Fitting a nanobody to a putative sterol carrier protein

A protein surface that puts greasy helices beside a polar loop poses a double chemical problem. Its leucine, valine and methionine side chains need nonpolar partners of matching shape, while its amides and hydroxyls need hydrogen bonds to replace those they make with water. The target here, a putative sterol carrier protein from Clostridia, offered such a surface to a nanobody. Both the structures and the effects on binding described below came from calculation, with no laboratory measurement behind them.

Target sequence: MSVKEEIYSFCEKMNTDPGHMEDKDLTFQVNLKESGPIQMVIKDAQITVYEDCPHTPELTLTISDDDYSKLLKNQLNTTVGLMTGKVKVDRVDKALRLLEVVKQYY

Starting nanobody sequence: QVQLVESGGGSVQAGGSLRLSCAASGSNASSYNMAWFRQAPGKGREGVAVILDKTYYADAVKGRFTISQDNAKNTLYLQMNSLKPEDTAMYYCAAFKTERSPNSGNQWPTELYWGQGTQVTVSS

Residues were numbered sequentially along each chain, without an antibody numbering scheme. In the starting model, the nanobody's F37, V50 and F96 gathered around target M83, while its CDR2 residues L52 and Y56 lay against target T79 and V80. CDR3 reached from target N74 in the polar loop to the helix bearing L96, L99 and K103. Each mutant carried one mutation in the nanobody and was compared with the template, meaning the best design so far, initially the starting sequence.

P109I, in CDR3, left predicted binding about the same. The proline had packed against target T79, M83 and L96, and isoleucine kept T79 and L96 but gave up M83. Elsewhere, nanobody S104 and N106 gained contacts with target N74, while L52 lost its packing on target T79. These shifts may have offset one another, and the template was kept.

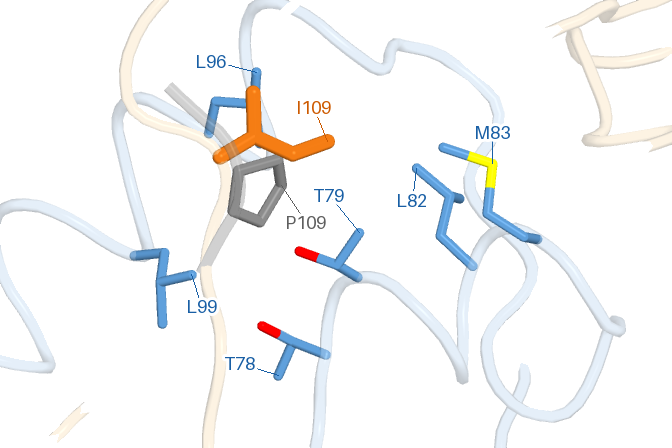
P109I near target T79, M83 and L96, with the old side chain in gray, the new one in orange and target residues in blue. In every panel, a dashed line is a polar contact in that particular model; the discussion ignores those that don't recur across predictions.

Y57W, in CDR2, was computed to be neutral. Tyrosine only grazed target T84, and tryptophan did no more. A larger ring presumably had little to offer at a position on the margin of the interface, so tyrosine stayed.

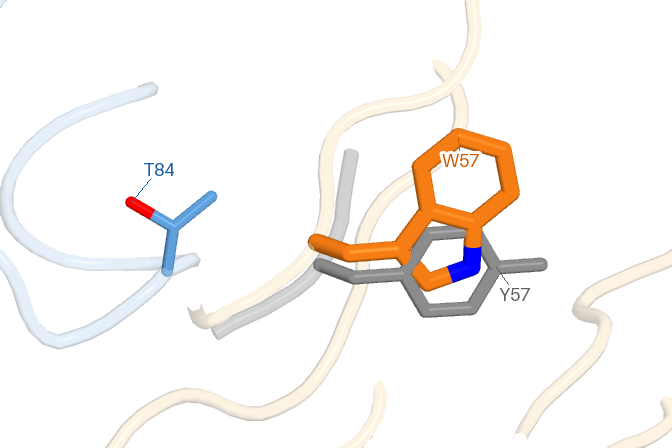
Y57W beside target T84.

For Q107M, in CDR3, the prediction was essentially unchanged. Glutamine had packed on target T79, and its main chain had hydrogen-bonded to the backbone of target T78 and T79. Methionine lost the packing but preserved the hydrogen bonds, while nanobody S104 gained a bond to target N74. This suggested that position 107 worked mainly through its backbone. The mutation was not adopted.

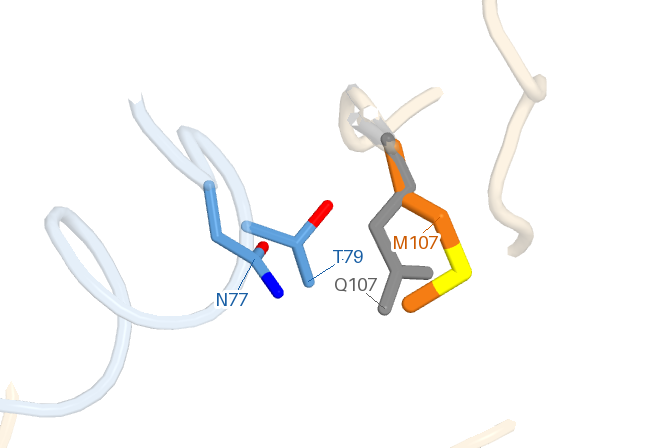
Q107M with target N77 and T79.

L112Q, toward the end of CDR3, produced a large predicted loss. Leucine had packed against target L96, and glutamine still did, although nanobody Q107 lost its packing on target T79. The likely cost was chemical: an amide pressed against a leucine gives up water and finds no hydrogen-bonding partner in return. Leucine remained in the template.

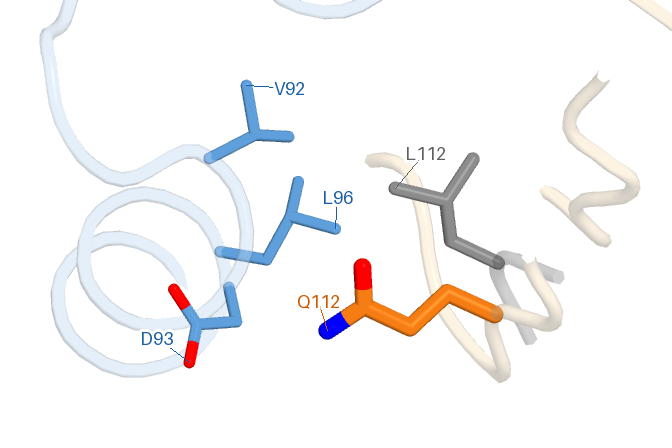
L112Q with target V92, D93 and L96.

Y56W, in CDR2, made no appreciable difference to predicted binding. Both rings packed on target V80, and the only addition was a contact between nanobody N106 and target N74. Tyrosine apparently covered the small valine well enough already, and it was retained.

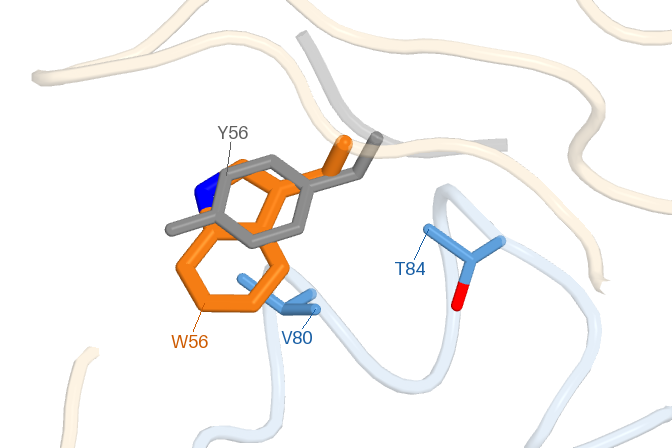
Y56W with target V80 and T84.

G105V, in CDR3, was computed to be favorable. Glycine had made no lasting contact with the target, whereas valine packed on Q75 in the target's polar loop. Next door, nanobody N106 gained packing on target N74 and L76 and a hydrogen bond to T78. Valine allows fewer backbone conformations than glycine, so it may have helped by settling CDR3 into a useful shape as well as by adding surface. This mutant became the template.

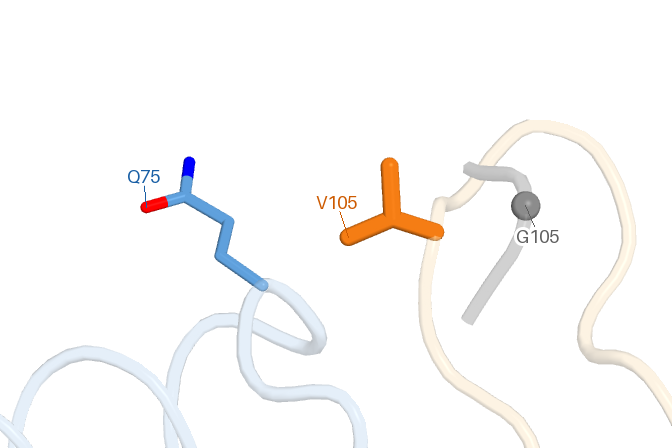
G105V beside target Q75.

F96M, at the base of CDR3, gave a predicted gain. Phenylalanine had packed on target T79 and M83, yet methionine only brushed them. Nanobody A35, in CDR1, now packed on M83, and W108 gained packing on target Y106. Against this, nanobody V48 and W108 lost backbone hydrogen bonds to target M83 and T79, respectively, and Q107 lost its packing on T79. The contacts alone did not explain the gain, though a slimmer, flexible side chain may have let target M83 sit more comfortably. The mutation was carried forward, making the template G105V/F96M.

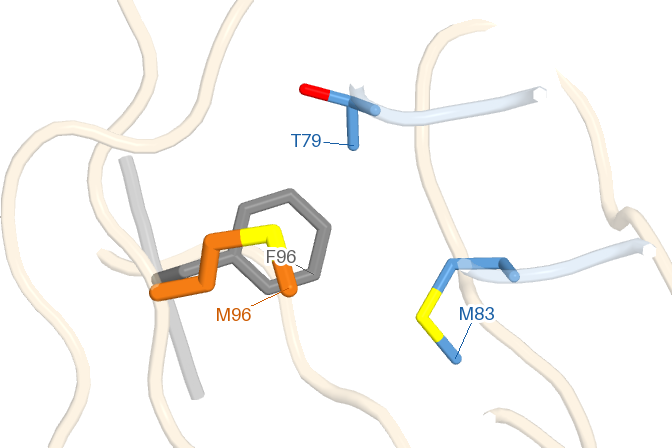
F96M with target T79 and M83.

With Y56H, predicted binding held steady. Histidine packed on target V80 as tyrosine had, and the surrounding contacts were undisturbed. Since a smaller, more polar ring served about as well as tyrosine or tryptophan, neither ring size nor the tyrosine hydroxyl seemed important here. The template did not change.

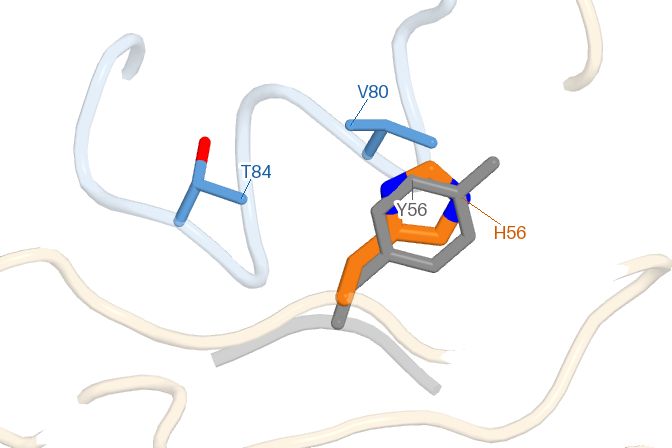
Y56H with target V80 and T84.

L112I brought a predicted gain. In the current template, leucine made only glancing contact with target V92 and L96. Isoleucine packed properly against L96, and nanobody M96 now packed on target M83 as well. The two isomers are similarly nonpolar, so moving the branch closer to the backbone probably improved the fit. Together with the glutamine mutant, this suggested that position 112 was sensitive to both polarity and shape. The template became G105V/F96M/L112I.

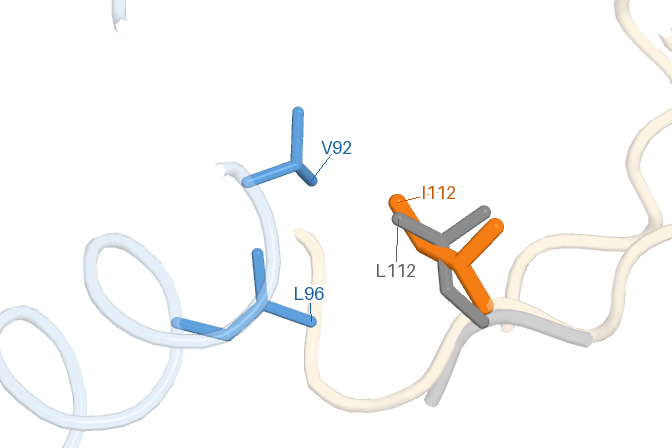
L112I with target V92 and L96.

Y56L was computed to be strongly unfavorable. Leucine packed on target V80, just as tyrosine did, but other parts of the interface loosened. Nanobody F37 lost its contact with target L82, M96 lost M83, and E99 lost its salt bridge to target K103. New packing of nanobody W108 on target T78 did not compensate. Every tolerated residue at position 56 had been aromatic, so a flat ring may have seated the nanobody in a way that a branched aliphatic group could not. Tyrosine was kept.

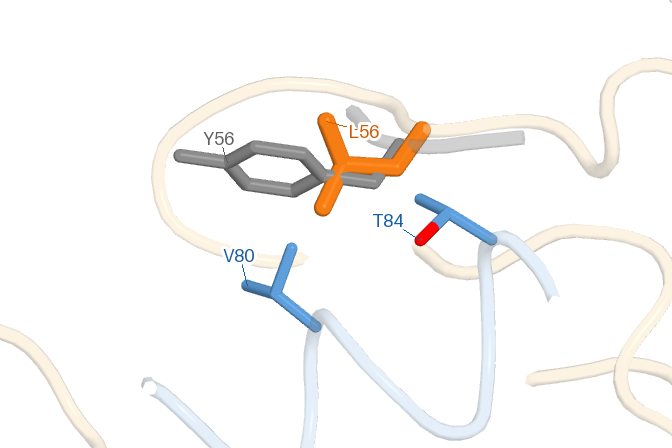
Y56L with target V80 and T84.

L52F, in CDR2, led to a large predicted loss. Leucine had packed on target T79, and phenylalanine reached both T79 and V80. Nanobody W108 also picked up target T78, but F37 lost its packing on target L82. One reading was that the rigid ring took up too much room and shifted the nanobody against the helix, so that touching more residues meant a poorer fit. The mutation was discarded.

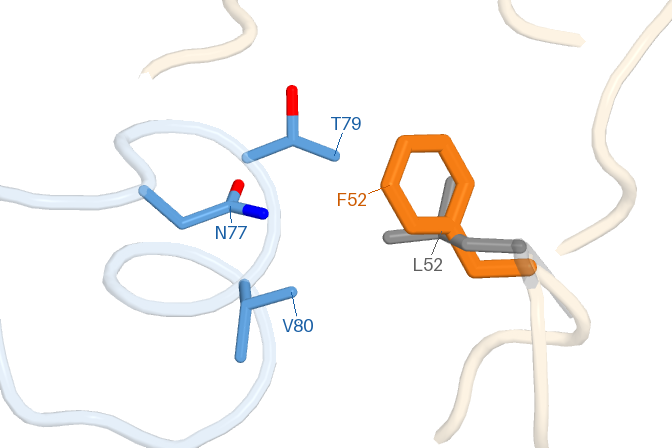
L52F with target N77, T79 and V80.

A35L, in CDR1, was markedly unfavorable in the calculation. Alanine and leucine both packed on target M83, but with leucine present, nanobody M96 no longer did. A new backbone hydrogen bond from nanobody V105 to target N77 was not enough to make up the difference. The space around M83 was probably already full, and alanine stayed.

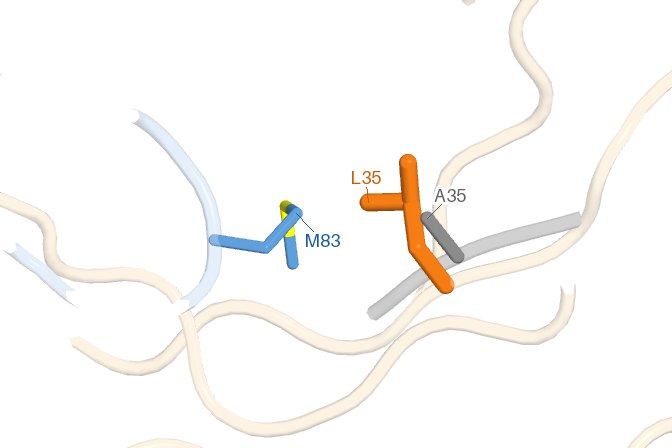
A35L beside target M83.

A large predicted loss followed from Q107P. Proline kept a hydrogen bond from its backbone to target T79, but the pairing of main chain with main chain at T78 and T79 disappeared. Nanobody S101 and S104 also lost their hold on target N74. Proline has no backbone NH to donate and restricts the chain's geometry, which would explain why it disrupted a position where methionine had been tolerated. Glutamine was retained.

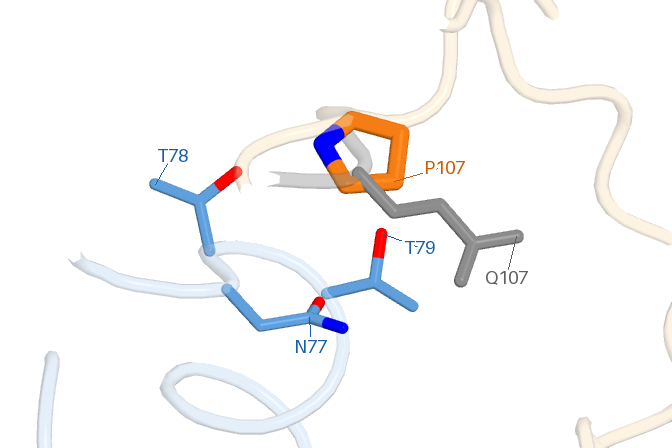
Q107P with target N77, T78 and T79.

A35V was computed to be unfavorable, though less so than A35L. Valine packed on target M83 in place of alanine, and nanobody M96 again lost M83, this time contacting target T79 instead. The penalty grew with side-chain size, as expected if position 35 had room for little more than a methyl group. The template kept alanine.

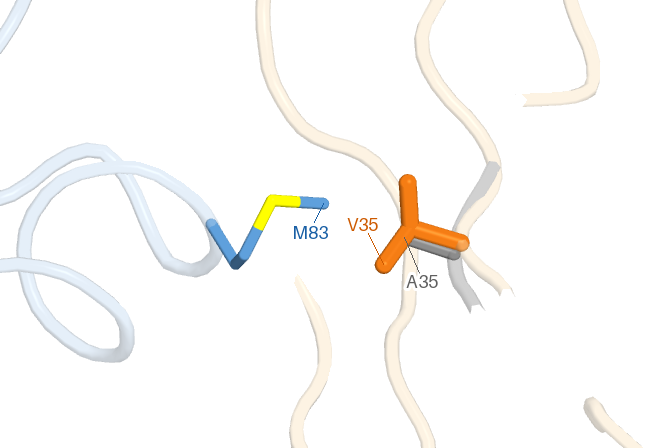
A35V beside target M83.

N106Q, in CDR3, caused a large predicted loss. Asparagine had hydrogen-bonded to the side chains of target N74 and T78 and to the backbone of L76 and T78. Glutamine packed along target N74, Q75 and L76 and bonded to the backbone of L76 and N77, but the bonds to N74 and T78 were gone. Nanobody S101 and S104 lost their bonds to N74 too, and nanobody E99 came close to the like-charged target E100. An extra methylene had probably carried the amide out of register with its partners. Asparagine stayed.

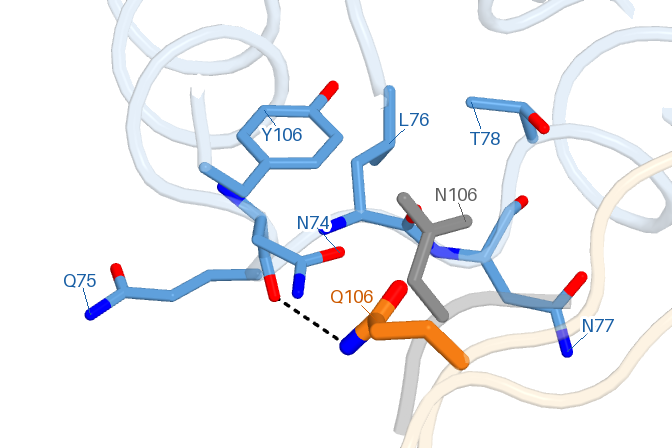
N106Q with target N74, Q75, L76, N77, T78 and Y106.

W108T, in CDR3, left the predicted binding roughly where it was. Tryptophan had packed on target L99, K103 and Y106, whereas threonine reached only L99. The loop's contacts were redistributed: nanobody V105 gained contacts with target Q75 and N77, and Q107 a backbone hydrogen bond to T78, while S104 and N106 lost some of theirs with target N74 and L76. The gains may have balanced the losses, but the large ring was evidently not essential in the model. The mutation was not adopted.

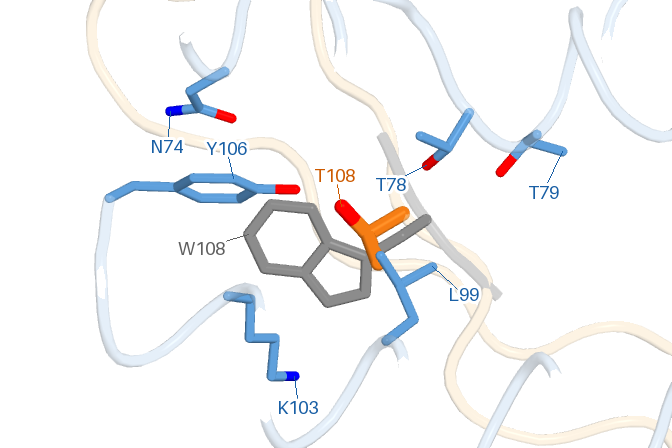
W108T with target N74, T78, T79, L99, K103 and Y106.

The best design overall was G105V/F96M/L112I, which showed a large predicted gain over the starting nanobody and had a confidently modelled interface. In its model, V105 no longer packed steadily on target Q75, while N106 kept its network, consistent with valine helping through the shape of the loop.

Final nanobody sequence: QVQLVESGGGSVQAGGSLRLSCAASGSNASSYNMAWFRQAPGKGREGVAVILDKTYYADAVKGRFTISQDNAKNTLYLQMNSLKPEDTAMYYCAAMKTERSPNSVNQWPTEIYWGQGTQVTVSS

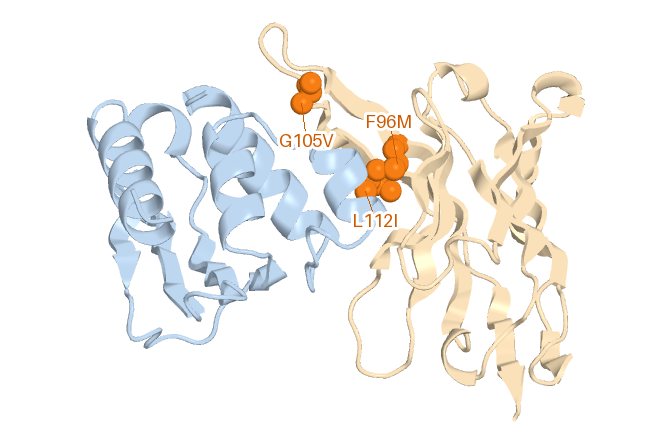
The final complex, with the target in pale blue, the nanobody in pale orange and the side chains changed by G105V/F96M/L112I as orange spheres.

Taken together, the predictions favored a snug, uncrowded nonpolar pocket for target M83, formed by nanobody A35, F37, V50 and M96. Position 35 did best when small, and position 96 preferred methionine to phenylalanine. Along the same target helix, T79 was better matched by leucine than phenylalanine at nanobody position 52, and V80 by an aromatic ring at position 56. Target L96 called for a nonpolar partner at position 112, with isoleucine the best of those tried.

At the target's polar loop and the start of the adjoining helix, the predictions favored precise geometry: asparagine at nanobody position 106, supported by S101 and S104, valine in place of glycine at 105, and a backbone at 107 free to pair with target T78 and T79. Nanobody positions 57, 108 and 109 tolerated the substitutions tried. The changes computed to be worth avoiding were added bulk at 35 or 52, loss of the ring at 56, a longer amide at 106, proline at 107 and a polar side chain at 112.